# Minibinder substitutions against exodeoxyribonuclease 7 small subunit

The target was the exodeoxyribonuclease 7 small subunit from Sphingobacterium.

Target sequence: MSAKITYNDAFTELQQIVSDIENGDINVDALGEKIRRASELITVCKAKLTASEEEVEKLLAKLEEETPSSDAE

Starting binder: SPRRIVRQILRGELRIVTDAQRDPNSPLGPRDQREILALLAESLEALARDPEAAVEIARDNMRRVDEIVEAAQ

Folding the sequences together gives this model.
Amino acid sequence: MSAKITYNDAFTELQQIVSDIENGDINVDALGEKIRRASELITVCKAKLTASEEEVEKLLAKLEEETPSSDAE
Amino acid sequence: SPRRIVRQILRGELRIVTDAQRDPNSPLGPRDQREILALLAESLEALARDPEAAVEIARDNMRRVDEIVEAAQ
Repeated sequence: MSAKITYNDAFTELQQIVSDIENGDINVDALGEKIRRASELITVCKAKLTASEEEVEKLLAKLEEETPSSDAE
Repeated sequence: SPRRIVRQILRGELRIVTDAQRDPNSPLGPRDQREILALLAESLEALARDPEAAVEIARDNMRRVDEIVEAAQ
């Protein structure tokens, strides 16, 4: 389930966990569980951004073809 | 409270990433966004371990986030 959430879903849940951190009713054990979940969500968000980074690199490679400045090396 | 302080810092960092995701002209690319999320994760882990120490770590990480944002502009 958690491996298939979207970036927006993961980010929204992360924001909720951050909002919950100030809650004075949260005991130490419950805080640890929320932090573990937040770490999972951050990992998902980072993975989604990596896919976007690959797309950006493809665009830059296309620009290199149109501007042969890399040949000047 | 330490949790309140850390929460405010984390919300600020999350907002920076959210704004970058929503703005197609944002100078913050996926690599910068991933680094900001990594700093957020470090602050969260510190909070689970020792809330008082986490304030200092979160402030250092926010300073690093500010540097990333400044460098991207």

Every structure here was predicted, and every binding outcome was computed from those structures rather than measured.

## Trial 1: p.Arg34Phe

Against the starting design, our first reference, p.Arg34Phe lost on predicted affinity. On binder helix 2, Arg34 had lain along the target's Lys46, Leu49 and Thr50 and formed a salt bridge with its Glu53. The variant could not be placed reliably, plausibly because phenylalanine cannot replace that charge pairing.

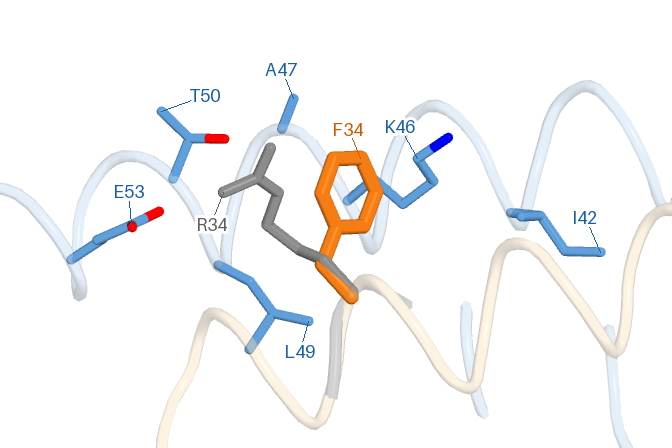
The p.Arg34Phe variant laid onto the earlier pose, with the old side chain gray, the new one orange, and target residues including Lys46, Leu49 and Glu53 blue. In every panel, a dashed line is a polar contact in that particular model; some don't hold up in repeat predictions, and the text doesn't count them.

## Trial 2: p.Arg11Tyr

The effect of p.Arg11Tyr on modelled binding was probably negative. Arg11, on binder helix 1, had only grazed target Val18, yet tyrosine left the docking uncertain. So slight a contact does not explain the result.

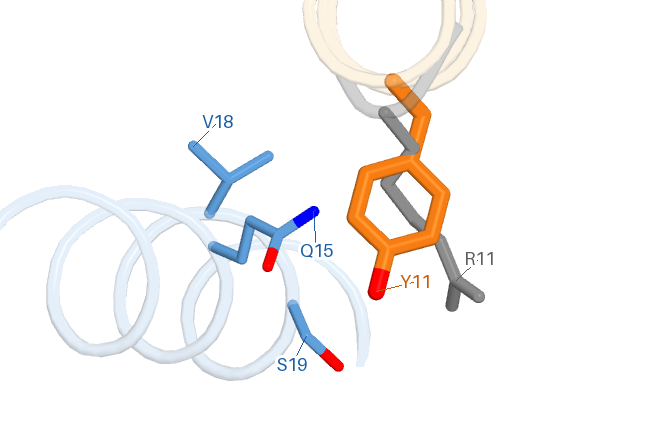
The p.Arg11Tyr substitution beside target Gln15, Val18 and Ser19.

## Trial 3: p.Pro30Ala

Introduced into binder helix 2, p.Pro30Ala improved predicted affinity and became part of the reference. Alanine kept proline's contacts with target Leu49 and Glu53, while the distant binder Arg3 gained a hydrogen bond to the backbone of target Ile26. Replacing the rigid ring with a small, helix-favoring residue may have let the binder settle better.

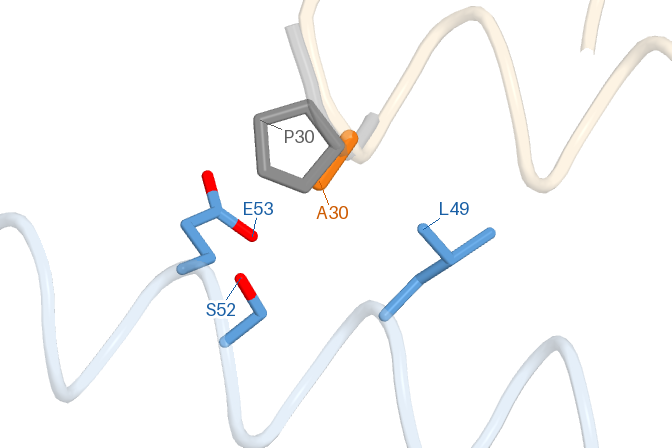
The p.Pro30Ala substitution with target Leu49, Ser52 and Glu53.

## Trial 4: p.Leu10Val

Our model suggested that p.Leu10Val hindered recognition of the target, so leucine stayed. Both side chains reached from binder helix 1 to target Val18. Valine is shorter and less comfortable in a helix, so it may have made the same contact less snugly.

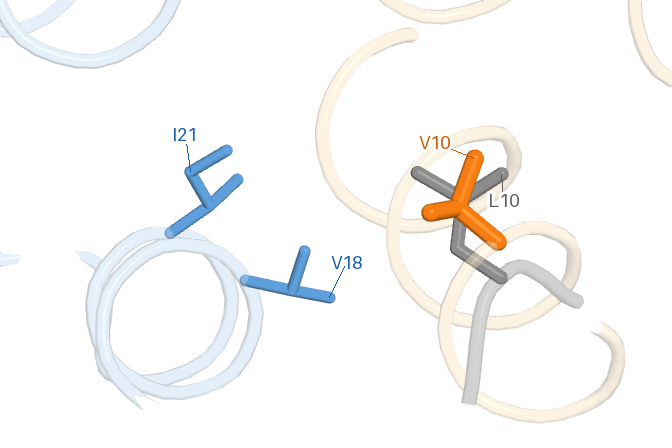
The p.Leu10Val substitution near target Val18 and Ile21.

## Trial 5: p.Leu37Gln

Against the reference, p.Leu37Gln lost heavily on predicted affinity. Leu37, on binder helix 2, had rested against target Lys46, and glutamine yielded no trustworthy complex. Lysine has a long hydrocarbon stem beneath its charge, which probably suited leucine much better than a polar amide.

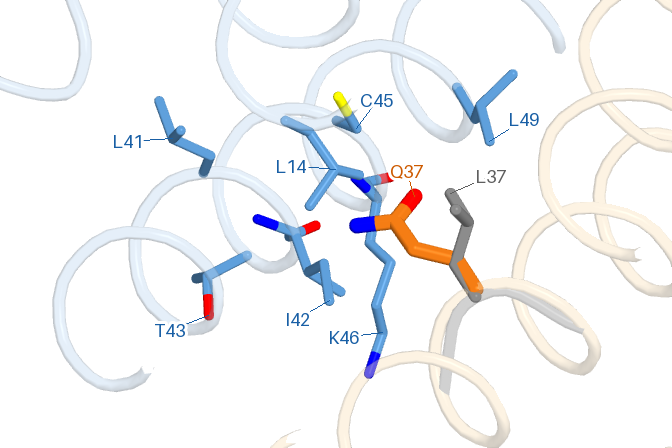
The p.Leu37Gln variant laid onto the earlier pose, with target residues including Ile42, Cys45, Lys46 and Leu49.

## Trial 6: p.Ala30Val

The effect of p.Ala30Val on computed binding was negative. Valine still met target Leu49 and Glu53, and binder Arg31 gained a salt bridge to that glutamate, but binder Arg34 lost its contact with target Lys46. Alanine had now beaten both proline and valine, suggesting that small size and helical preference mattered here.

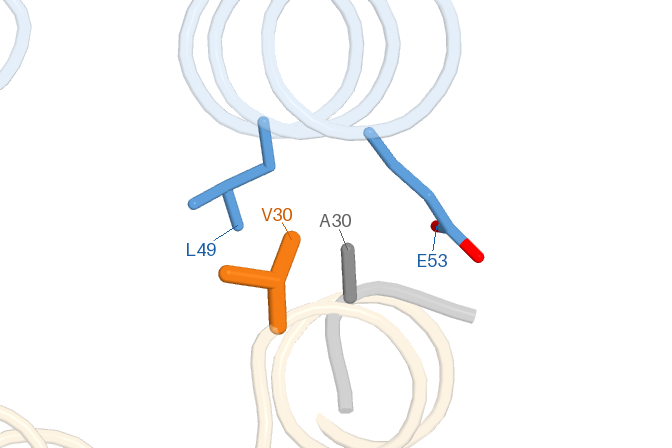
The p.Ala30Val substitution beside target Leu49 and Glu53.

## Trial 7: p.Leu44Trp

Introducing p.Leu44Trp severely compromised predicted affinity. Leu44, on binder helix 2, had made a hydrophobic contact with target Ile35, whereas the variant found no dependable binding position. Tryptophan is also hydrophobic, so the likely difficulty was fitting its broad ring between the helices.

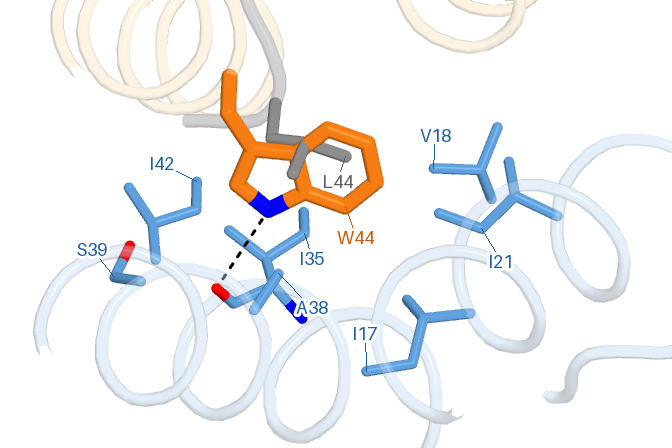
The p.Leu44Trp substitution among target residues including Ile21, Ile35, Ala38 and Ile42.

## Trial 8: p.Leu40Arg

The model indicated that p.Leu40Arg greatly hindered recognition. Leu40, on binder helix 2, had made only slight contact with target Ile42, but with arginine the arrangement of the chains became uncertain. A long, charged side chain was presumably costly to accommodate beside this nonpolar surface.

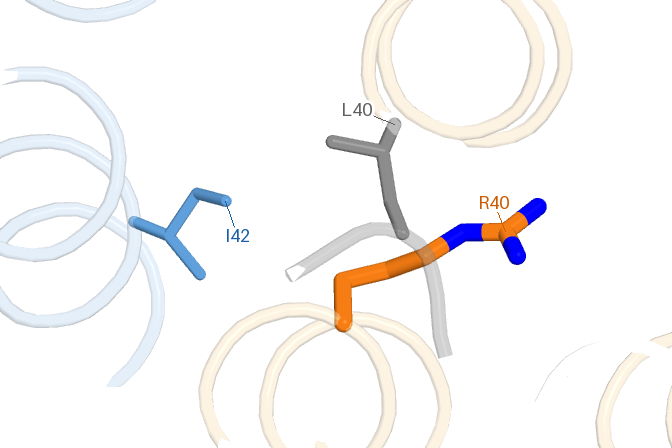
The p.Leu40Arg substitution next to target Ile42.

## Trial 9: p.Arg7Ala

Against the reference, p.Arg7Ala won on predicted affinity by a wide margin and was carried forward. On binder helix 1, Arg7 had contacted the target's Val18, Ser19 and Ile21, hydrogen-bonded to its Ser19 backbone and formed a salt bridge with its Glu22. Alanine simply sat against target Ile21 and Glu22.

Binder Arg11 took over the salt bridge, binder Gln8 also reached target Glu22, and binder Arg34 gained contact with target Thr50. Removing the bulky arginine may have let the helices seat more closely while a neighbor supplied the charge.

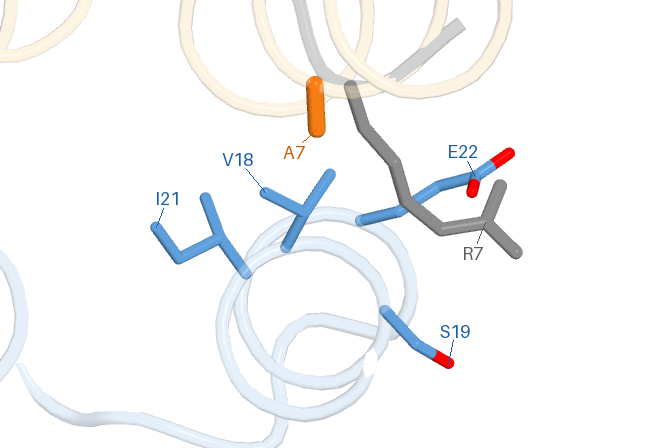
The p.Arg7Ala substitution with target Val18, Ser19, Ile21 and Glu22.

## Trial 10: p.Leu47Arg

The effect of p.Leu47Arg on predicted binding was strongly negative. Leu47, on binder helix 2, had leaned on target Ile35, and no convincing complex emerged with arginine. As at binder position 40, the likely cost was bringing a charge into a hydrophobic patch.

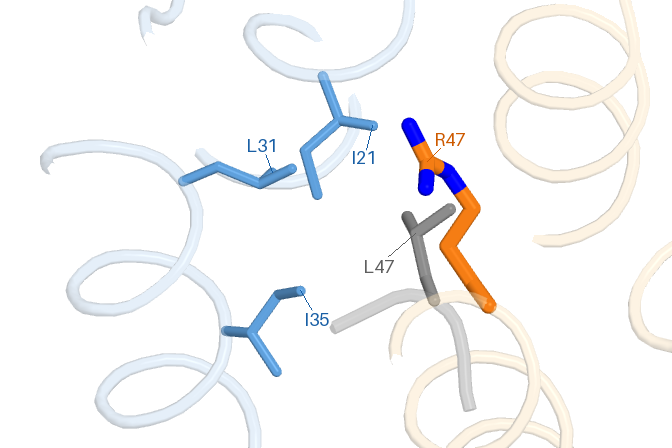
The p.Leu47Arg substitution near target Ile21, Leu31 and Ile35.

## Trial 11: p.Leu37Val

Introduced into the binder, p.Leu37Val sharply reduced expected affinity. Valine retained the contact with target Lys46 and added target Ile42. Binder Ala30 and Arg31 also gained contact with target Glu53, and binder Ala38 with target Lys46. These gains do not explain the loss, but together with the glutamine result it suggested a need for both leucine's shape and its nonpolar character.

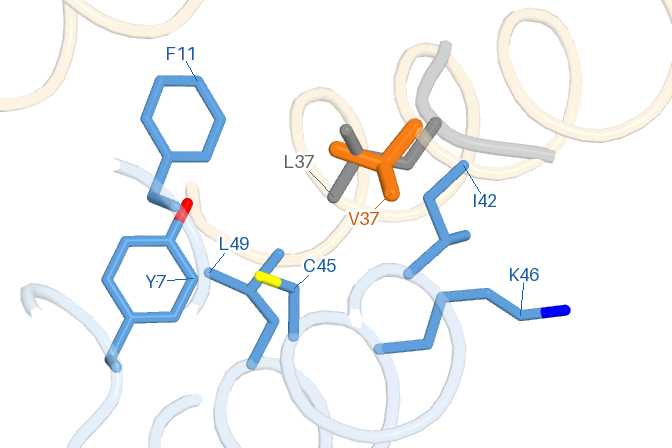
The p.Leu37Val substitution among target residues including Ile42, Cys45 and Lys46.

## Trial 12: p.Arg3Glu

Our model suggested that p.Arg3Glu scarcely affected recognition, and the reference stood. Arg3, early in binder helix 1, had touched target Leu31 and hydrogen-bonded to the backbone of target Ile26. Glutamate merely brushed target Ile21 and Leu31, so that hydrogen bond apparently contributed little.

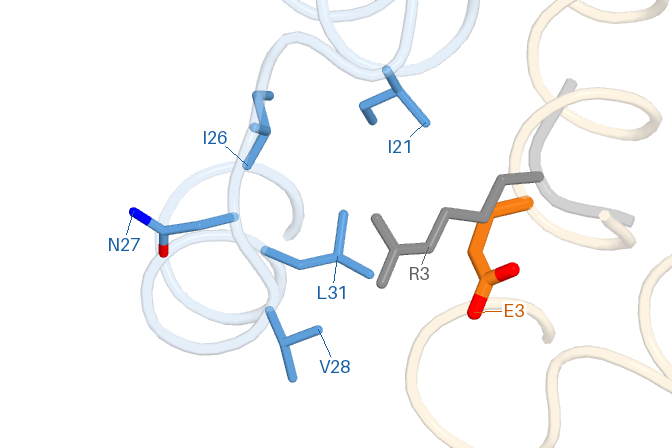
The p.Arg3Glu substitution with target residues including Ile21, Ile26 and Leu31.

## Trial 13: p.Leu14Trp

The p.Leu14Trp variant fell far behind the reference on predicted affinity. On helix 1, the binder's Leu14 had nestled among the target's Phe11, Leu14, Gln15 and Val18. Tryptophan gave no reliable docking, probably because it overfilled a site that leucine already fitted.

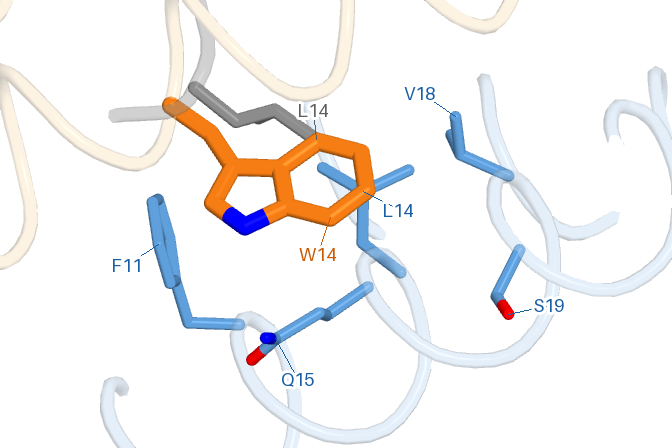
The binder's p.Leu14Trp substitution with target Phe11, Leu14, Gln15, Val18 and Ser19.

## Trial 14: p.Arg31Lys

The effect of p.Arg31Lys on computed binding was about neutral, and arginine was retained. Either side chain on binder helix 2 only skimmed target Glu53. Little change seems reasonable for a peripheral substitution that preserved the positive charge.

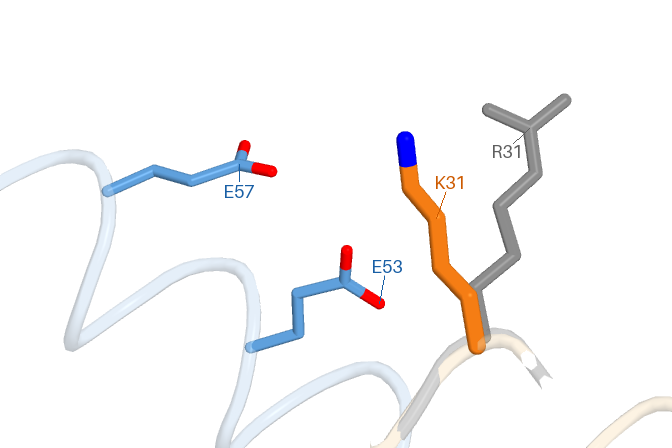
The p.Arg31Lys substitution near target Glu53 and Glu57.

## Trial 15: p.Ala41Ile

Placed in binder helix 2, p.Ala41Ile badly compromised predicted affinity. Both residues contacted target Ile42, so the contacts alone offer no explanation. The helices may approach so closely here that a methyl group fits, while a branched side chain pushes them apart.

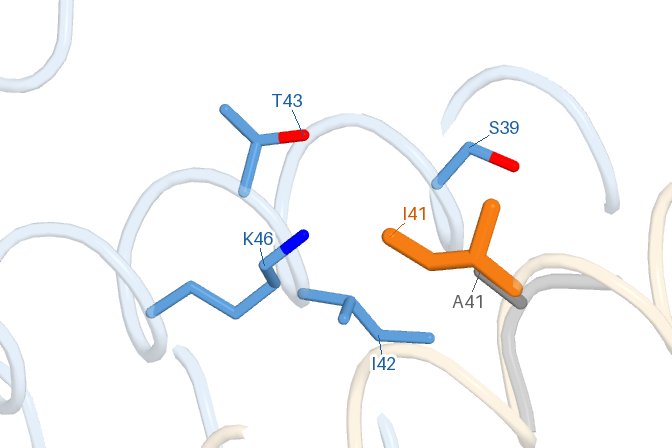
The p.Ala41Ile substitution with target Ser39, Ile42, Thr43 and Lys46.

## Trial 16: p.Val17Leu

The model suggested that p.Val17Leu enhanced recognition, and this variant became the reference. Leucine kept valine's contact from binder helix 1 to target Phe11, and binder Leu37 gained contact with target Ile42. Leucine's longer reach and stronger helical preference may have improved the fit against the aromatic ring.

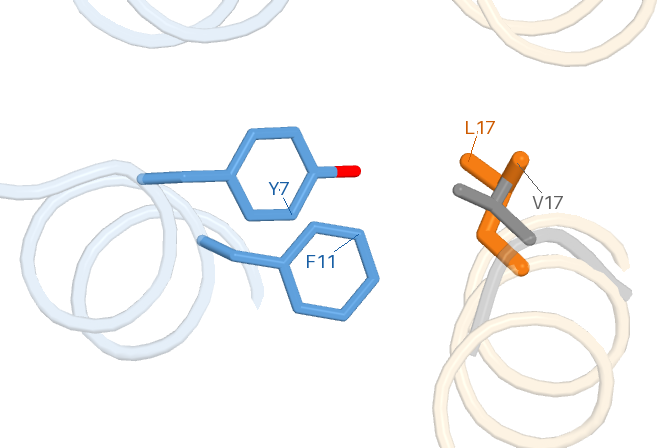
The p.Val17Leu substitution beside target Tyr7 and Phe11.

## Trial 17: p.Arg34Leu

Against the new reference, p.Arg34Leu lost heavily on predicted affinity. Leucine preserved the contacts with target Lys46 and Leu49, and binder Leu44 picked up target Ala38, but the salt bridge to target Glu53 disappeared. With phenylalanine also unfavorable here, arginine's charge looked like the important feature.

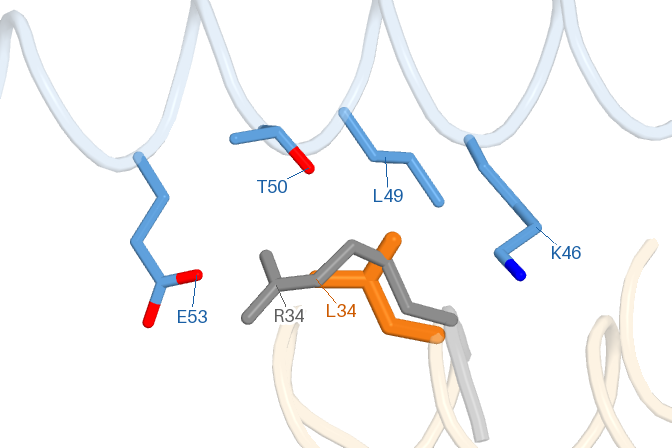
The p.Arg34Leu substitution with target Lys46, Leu49, Thr50 and Glu53.

## Trial 18: p.Arg4Ala

The effect of p.Arg4Ala on modelled binding was essentially neutral, and it was not kept. Arg4, on binder helix 1, had formed a salt bridge with target Glu22 in the starting design, but in the reference it made only glancing contact, as did alanine. There was apparently little left to lose.

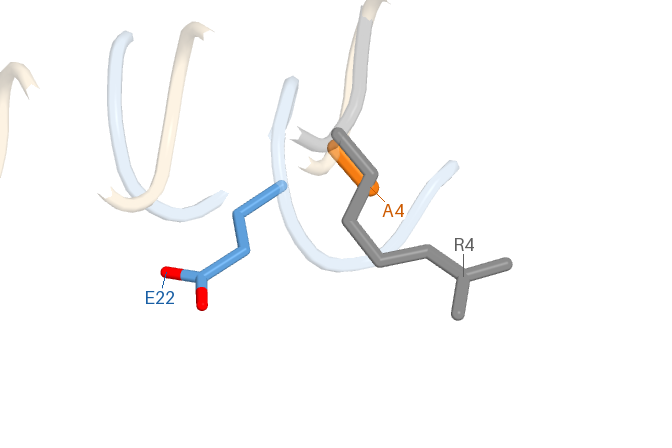
The p.Arg4Ala substitution near target Glu22.

## Trial 19: p.Glu45Asn

Introduced into binder helix 2, p.Glu45Asn roughly conserved predicted affinity, leaving the reference unchanged. Asparagine turned a marginal contact with target Ser39 into a hydrogen bond, while binder Arg3 lost contact with target Ile21. The changes may have cancelled, or the new bond may have offered little over bonding to water.

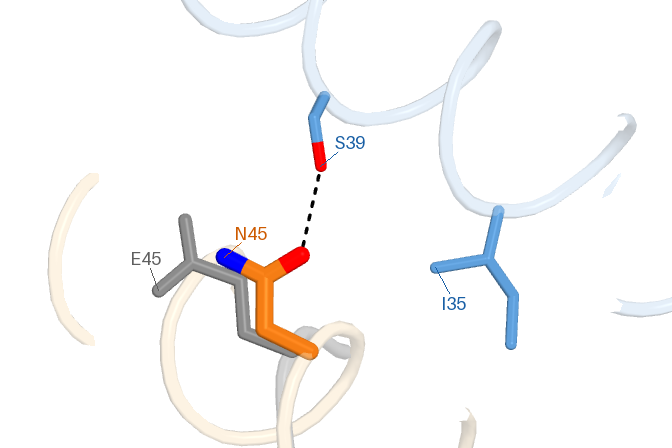
The p.Glu45Asn substitution beside target Ile35 and Ser39.

## The final design and what the target wants

The best design carried p.Pro30Ala, p.Arg7Ala and p.Val17Leu, and its predicted binding was far better than that of the start.

Final binder: SPRRIVAQILRGELRILTDAQRDPNSPLGARDQREILALLAESLEALARDPEAAVEIARDNMRRVDEIVEAAQ

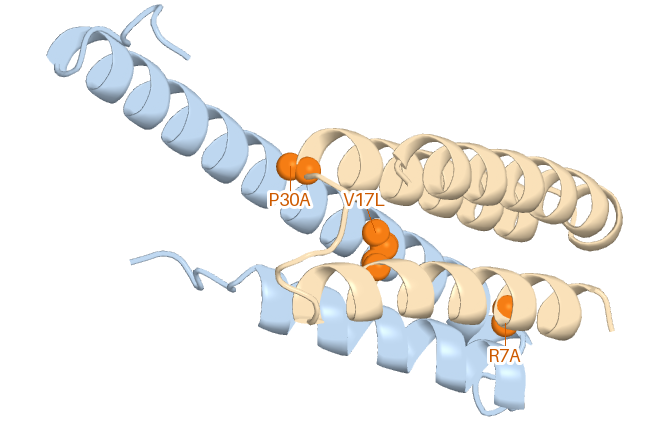
The whole final complex, with the target pale blue, the binder pale orange and the side chains that differ from the start as orange spheres.

The predictions favor a leucine-rich face spread over two binder helices. On helix 1, Leu10, Leu14 and Leu17 cover the target's surface from Phe11 to Val18. On helix 2, Leu37 and Leu40 gather around target Ile42, and Leu44 and Leu47 around target Ile35. Alanine is favored at binder positions 7, 30 and 41, where every larger residue examined fared worse.

The clearest predicted need for charge is at binder Arg34, opposite target Glu53. Binder Arg11, which pairs with target Glu22, is probably worth keeping too. Binder Thr18 and Gln21 hydrogen-bond to target Gln15 and Tyr7, respectively, but were not varied, while binder positions 3, 4, 31 and 45 each tolerated the one substitution tried.

Within the binder, the predictions argue against tryptophan at 14 or 44, arginine at 40 or 47, glutamine at 37, valine at 10 or 37, and hydrophobic replacements at 34. They favor nonpolar side chains sized to fit at the center of the interface, with complementary charges at its edges.